# A minibinder against a DUF3168 domain-containing protein

The target, a DUF3168 domain-containing protein from Xanthomonadaceae: MIETIIQSLLTAQPALAGGQVYTDVLPDPVQSPYITHRYLGGELGMTFRGPDGSEAGSVQIDCWAESAGEATTLALQVYKRLSEQNTDFAASSIRRLPSAYDLNTKLHRVSWEVAITIAIAIDQEEQS

The starting design, an 81-residue minibinder: SEDEVREFIDEDGDLSLILDPERDEDGNLVYQVDVIQFNGNVSDAERRRIAAELRRYVAENGLTDAEEIAAAFREIARRAR

Modelled complex:
Amino acid sequence: MIETIIQSLLTAQPALAGGQVYTDVLPDPVQSPYITHRYLGGELGMTFRGPDGSEAGSVQIDCWAESAGEATTLALQVYKRLSEQNTDFAASSIRRLPSAYDLNTKLHRVSWEVAITIAIAIDQEEQS
Amino acid sequence: SEDEVREFIDEDGDLSLILDPERDEDGNLVYQVDVIQFNGNVSDAERRRIAAELRRYVAENGLTDAEEIAAAFREIARRAR
Repeated sequence: MIETIIQSLLTAQPALAGGQVYTDVLPDPVQSPYITHRYLGGELGMTFRGPDGSEAGSVQIDCWAESAGEATTLALQVYKRLSEQNTDFAASSIRRLPSAYDLNTKLHRVSWEVAITIAIAIDQEEQS
Repeated sequence: SEDEVREFIDEDGDLSLILDPERDEDGNLVYQVDVIQFNGNVSDAERRRIAAELRRYVAENGLTDAEEIAAAFREIARRAR
């Protein structure tokens, strides 16, 4: 599952954001800095055309911090992990989304949109 | 710290330069250079062209200072538009 792979990548030692990596639901209270990630979908066309032995989708990874600079630093740590990833999945593109400031939490957000392919069945010879 | 990944944004906010520090065989600081796009405002072909020109300029001029590389990035990005 893509969410589990991302969670494991970001919490591998040394864990990013001190291990404060969550999916859609945050603890209450939550301490900054933290990372959230959300699966955006993108497999609908493959399902309609039948199974082709792969899973593809997009993930939004949001880095939250009390300053824009801190959020950026955390986002660059995420970028490095994604770019250093070997063969467990393929990140076919990484795009920087517009930064944001949340008026309710007073936190800055720096975000990536990552296109991911899990090559579970596409290249079985390399995986064996 | 000189060991931290650095980001520099171009004047129009369309591109982001990422500098990843490494050490060469002699222990000198050398940056791996990457250029990524914001929201698809710049085509992937143009992004790759800017990245290639920047890497060539850094190599030809022996640039090792992050601020110097960022200045070259901004000039190359400005001229590409």

The site spans helix and strand on the target. T72, T73, L76, Q77, Y79, K80, S83 and E84 are helical, I94, R95, R96 and W112 lie in strands, and L97 and P98 sit in a loop. Below, residues numbered under 40 belong to the binder and those over 70 to the target.

All structures and binding outcomes here are predictions, with no experimental measurement behind them. Each variant is made from the best design so far, the current lead, and compared with it. The starting design, the first lead, has no reliable modelled position on the target.

## The binder's strands and the loop beyond them

The first variant pairs Q37P, in the binder's third strand, with N39P in the following loop. Without a reliable pose, neither old residue has known contacts. The pair is expected to weaken binding. The variant cannot be placed reliably either, so the comparison is uncertain and offers no structural explanation. The starting design remains the current lead.

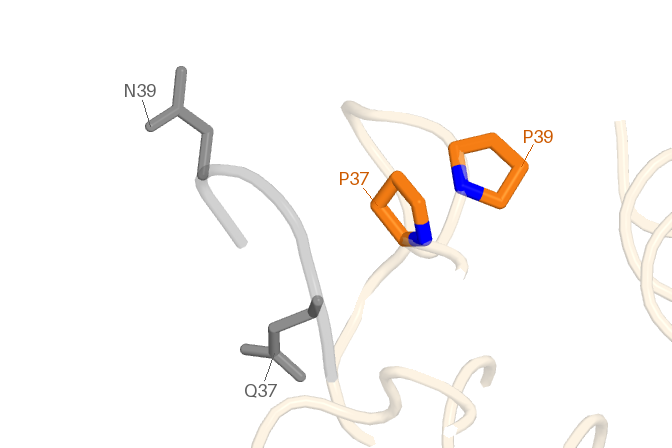
Q37P and N39P, with the old binder laid onto the new pose and no target residue near enough to draw; close-ups show old side chains in gray, new ones in orange and target residues in blue. Only one of the repeated predictions is pictured each time, with dashes for its possible hydrogen bonds; the description keeps to bonds found in a majority of the models.

E22K changes the second strand, while Q32K and I36V change the third, again at positions with no assignable contacts. With these replacements, the binder is predicted to bind the target more readily, and a credible pose appears. K22 forms a salt bridge with target E84, though it also lies near the like-charged K80. K32 grazes S83, and V36 rests against Y79. Charge pairing and nonpolar packing may both help, but their shares cannot be separated. All three replacements pass into the current lead.

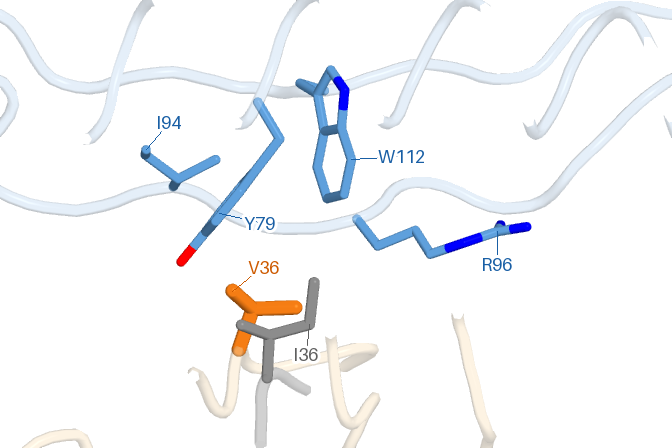
I36V, with target Y79, I94, R96 and W112.

The next variant combines E7W, Q37Y and F38L. In the first strand, E7 lies against target L76 and R96 and forms a salt bridge with the arginine. Q37 touches R95 and makes a backbone-to-backbone hydrogen bond with R96, on which F38 also packs. This variant shows far poorer predicted binding and no dependable pose. All three replacements disturb the surroundings of R96, a plausible cause, but none can be singled out. They are dropped.

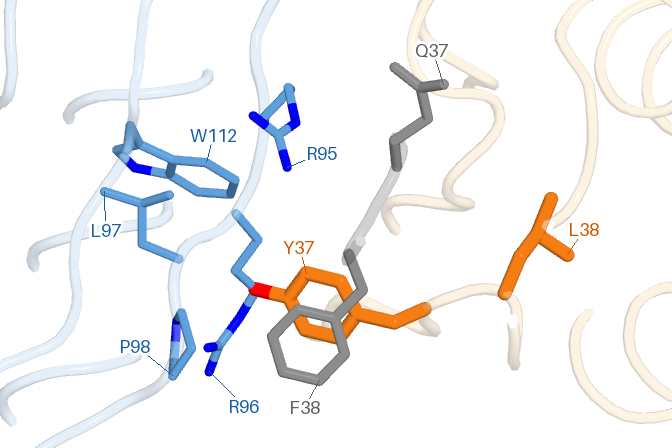
Q37Y and F38L laid onto the earlier design's pose, with target R95, R96, L97, P98 and W112.

N39P now comes alone, at a loop position where asparagine makes no steady contact with the target. It is expected to improve binding greatly. P39 packs on target L97, and its neighbor F38 gains contact with P98, while E7 loses its packing on R96 but keeps the salt bridge. Proline probably offers the target's loop a nonpolar surface while restraining the binder's own loop. The variant becomes the current lead.

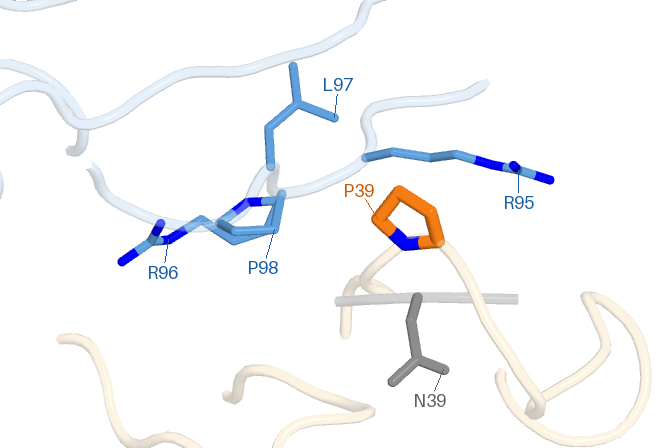
N39P, with target R95, R96, L97 and P98.

I9Q and Q37Y follow together. I9, in the first strand, only brushes target R96, while Q37 holds the backbone hydrogen bond to it. In the model, the binder now binds much less readily and has no well-defined position. The loss of a strand-favoring isoleucine or the added bulk at 37 could be responsible. Q37Y has appeared only alongside other replacements, so its own effect is unknown. Neither is kept.

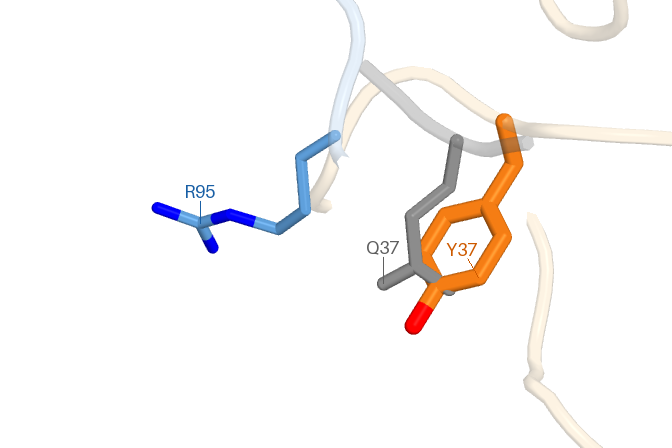
Q37Y, with target R95.

Q37P alone tests the same strand position, where glutamine contributes through its backbone bond to target R96. The variant shows far poorer predicted binding, cannot be placed with confidence and is set aside. Proline restricts backbone geometry and has no amide hydrogen, but it can still accept a hydrogen bond through its carbonyl. With no pose to inspect, the cause is unresolved, and the result speaks only for this sequence background.

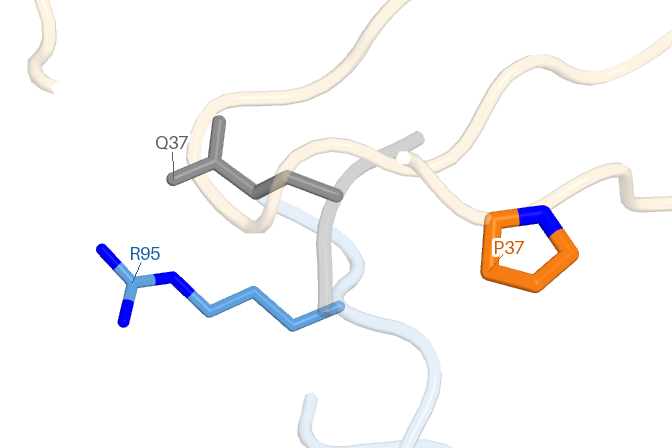
Q37P laid onto the earlier design's pose, with target R95.

F38Y adds a hydroxyl to the loop phenylalanine that packs on target R96, L97 and P98. The replacement is expected to weaken binding sharply. Y38 keeps R96 and L97 but loses P98 in this model, and elsewhere K32 gains a hydrogen bond to the backbone of target S83. The polar hydroxyl may be costly to accommodate on this largely nonpolar patch. F38 stays.

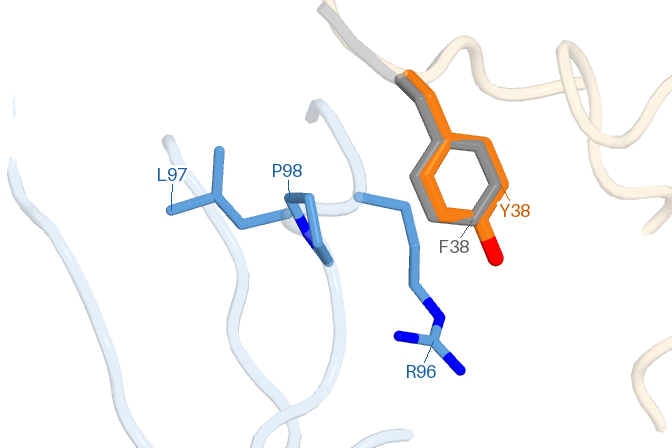
F38Y, with target R96, L97 and P98.

## Facing the target's helix

E7I, I18A and P39D reach across the interface. E7 touches target L76 and pairs with R96, I18 in the second strand packs on L76, Y79 and W112, and P39 rests on L97. So altered, the binder is predicted to bind far less readily, and no trustworthy pose remains. The variant removes a charge partner, shrinks a hydrophobic side chain and puts an acid beside a leucine. Any of these could hurt, and none is carried forward.

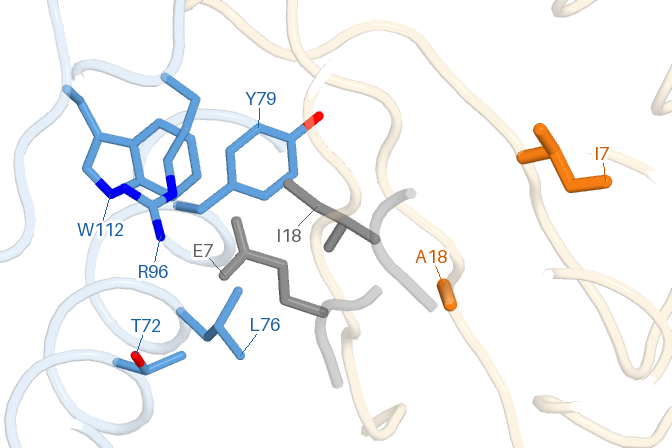
E7I and I18A laid onto the earlier design's pose, with target T72, L76, Y79, R96 and W112.

Another variant joins K22L, K32E and F38Y. K22 pairs with target E84 near K80, K32 grazes S83, and F38 covers R96, L97 and P98. It shows much poorer predicted binding and lacks a reliable pose. Losing the salt bridge may contribute, but F38Y is strongly unfavorable by itself, so little can be concluded about either lysine. The current lead stands.

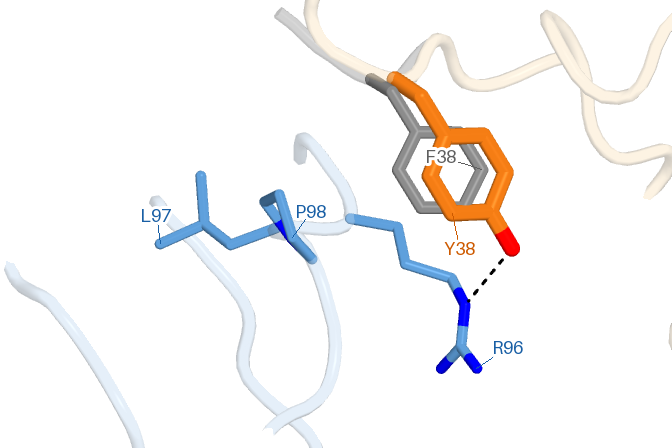
F38Y, with target R96, L97 and P98.

V5P falls in the binder's N-terminal loop, where valine packs on target L76 and K80. It is expected to improve binding. P5 keeps the contact with L76 and gives up the one with K80, so added contact does not explain the gain. Proline may instead help preorganize the approach to the first strand. This variant becomes the current lead.

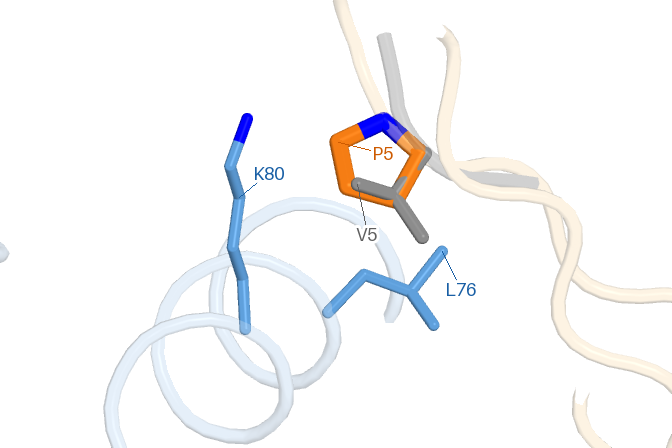
V5P, with target L76 and K80.

K22I and P39L replace the lysine paired with target E84 and the proline resting on L97. The modelled binder now binds the target much less readily. I22 makes no steady contact, and I18 loses W112. Yet L39 packs on target R95, L97 and E113 and forms a backbone hydrogen bond with R96, while V36 gains R95. These additions apparently fail to offset what is lost, whether that is the salt bridge, the loop's rigidity or the packing on W112. Both replacements are discarded.

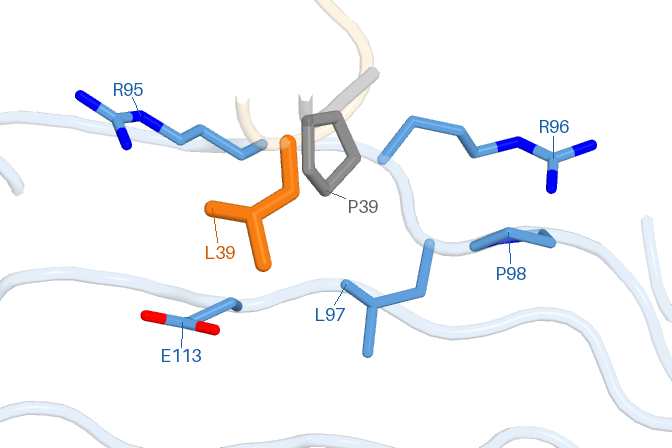
P39L, with target R95, R96, L97, P98 and E113.

E4D shortens an acidic side chain in the N-terminal loop that only skims target T73. The variant shows essentially unchanged predicted binding. D4 lightly touches T73 and Q77, consistent with a peripheral position where side-chain length matters little. The current lead keeps E4.

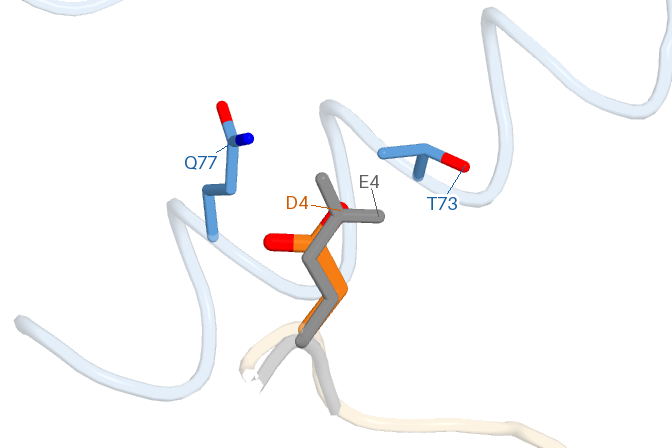
E4D, with target T73 and Q77.

D20F, D34N and F38Y come next. D20, in the second strand, packs on target K80 and forms a salt bridge with it, close to the like-charged E84. D34, in the third, packs on and hydrogen-bonds to Y79, and F38 lies on R96, L97 and P98.

The combination is expected to weaken binding greatly. F20 packs on Y79 and K80 without the salt bridge, N34 touches Y79 without the hydrogen bond, and K22 is no longer close to K80. Packing may be a poor substitute for the lost polar bonds, although F38Y confounds that reading. Y38 retains P98 here, so losing that contact is not an inevitable effect of tyrosine. The variant is not adopted.

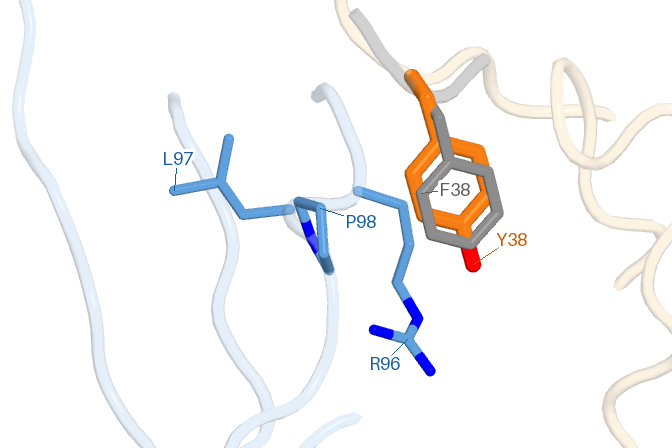
F38Y, with target R96, L97 and P98.

## Around the target's R96

F38N puts a small polar side chain in place of the ring that covers target R96, L97 and P98. The binder is now predicted to bind less readily. N38 only just reaches R96, but V36 gains target W112, and P39 gains R96 and P98. This compensation may be why the loss is milder than with tyrosine. Both replacements suggest that the patch prefers a nonpolar ring, and F38 is retained.

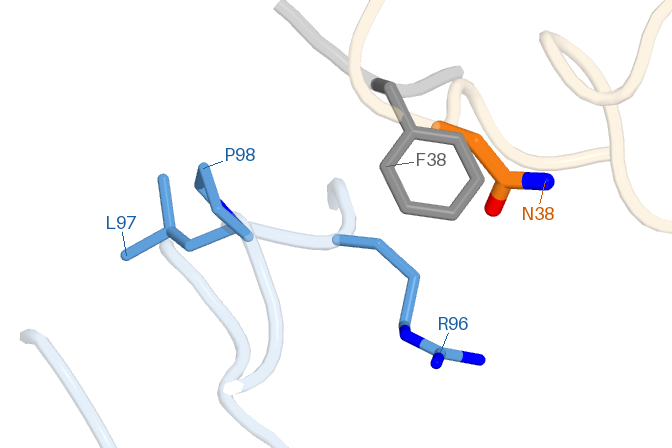
F38N, with target R96, L97 and P98.

E7Q removes the charge, while nearly preserving the shape, of the glutamate that packs on target T72 and L76 and pairs with R96. The variant shows far poorer predicted binding. Q7 still touches L76 and hydrogen-bonds to R96, but the salt bridge and the T72 contact are gone, and F38 loses P98. So large an effect from so conservative a replacement suggests that the negative charge itself matters. E7 stays.

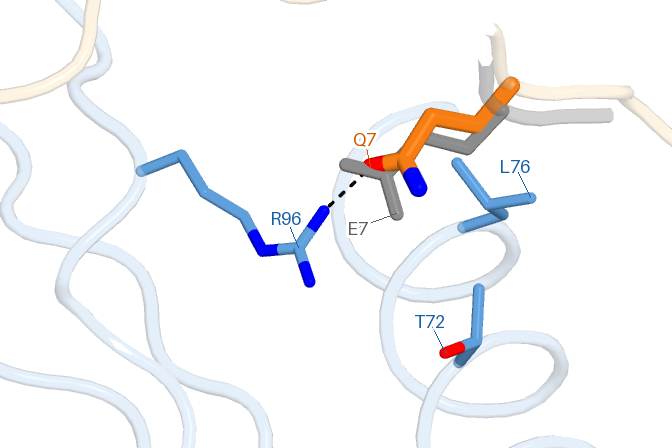
E7Q, with target T72, L76 and R96.

E7K reverses that charge opposite target R96, and comes with P21H at a second-strand position that has no steady target contact. The pair is expected to weaken binding severely, and the model finds no convincing pose. Repulsion between lysine and arginine would agree with the E7Q result, though losing P21 could also disturb the binder's fold. The current lead is unchanged.

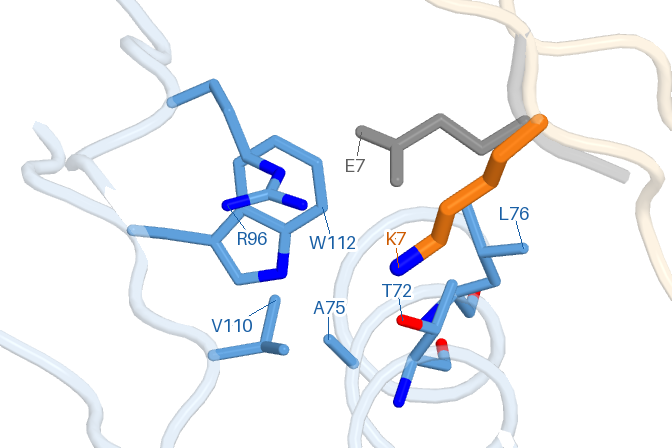
E7K laid onto the earlier design's pose, with target T72, A75, L76, R96, V110 and W112.

E4Q and Q37P replace the glutamate that skims target T73 and the glutamine whose backbone bonds to R96. With this pair, the binder is predicted to bind more readily. Q4 brushes T73 and Q77, and P37 preserves the backbone hydrogen bond, presumably through its carbonyl. Binder S16 now packs on R96, and V36 extends to I94 and R95, which suggests a closer fit along the target's strand.

Q37P alone is strongly unfavorable in an earlier lead that lacks both V5P and E4Q. Its effect therefore seems to depend on context, and neither of the present replacements can take sole credit. Both enter the current lead.

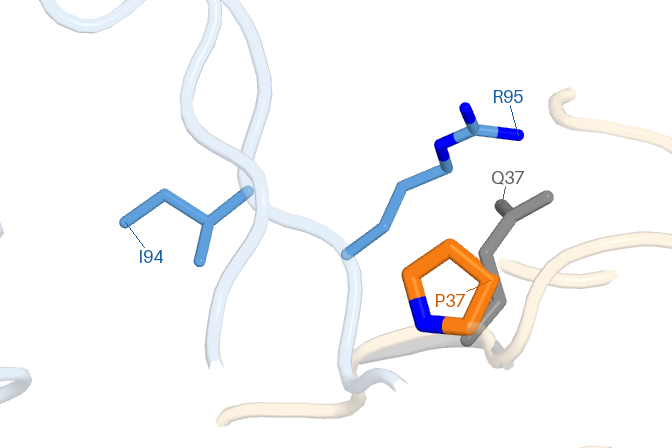
Q37P, with target I94 and R95.

## The whole interface

That variant is the best design overall, with a confidently modelled interface and far better predicted binding than the start. It carries E4Q, V5P, E22K, Q32K, I36V, Q37P and N39P.

Its sequence: SEDQPREFIDEDGDLSLILDPKRDEDGNLVYKVDVVPFPGNVSDAERRRIAAELRRYVAENGLTDAEEIAAAFREIARRAR

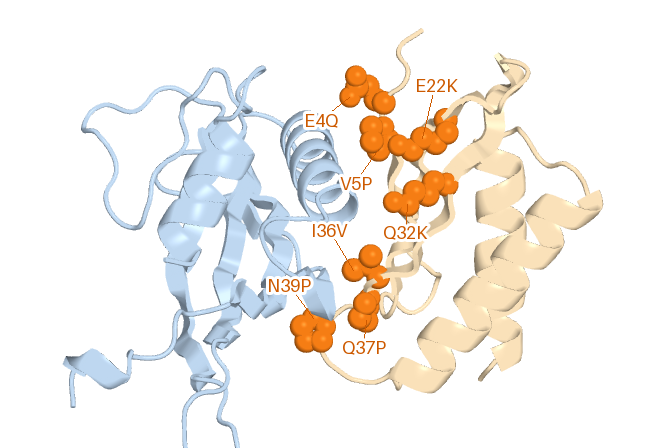
The final complex, with the target in pale blue, the binder in pale orange and side chains that differ from the start as orange spheres.

The predictions favor a binder that surrounds target R96, with a glutamate at 7 for the salt bridge, a backbone hydrogen bond from position 37, and packing from S16, V36 and F38. Single replacements support phenylalanine at 38 and proline at 39 against the target's L97 and P98 loop, and proline at 5 beside L76.

Along the helix, the favored design places hydrophobic I18 against target L76, Y79 and W112, and V36 against Y79. D20 pairs with K80, K22 pairs with E84, and D34 hydrogen-bonds to Y79. The evidence for these is less direct, because they are replaced only in combinations. Position 4 appears tolerant, whereas proline at 37 is favored only in the company of Q4 and P5.

The predictions argue against neutralizing or reversing the charge at 7 and against tyrosine or asparagine at 38. More tentatively, they disfavor trading salt bridges for hydrophobic side chains, even when the variant gains packing.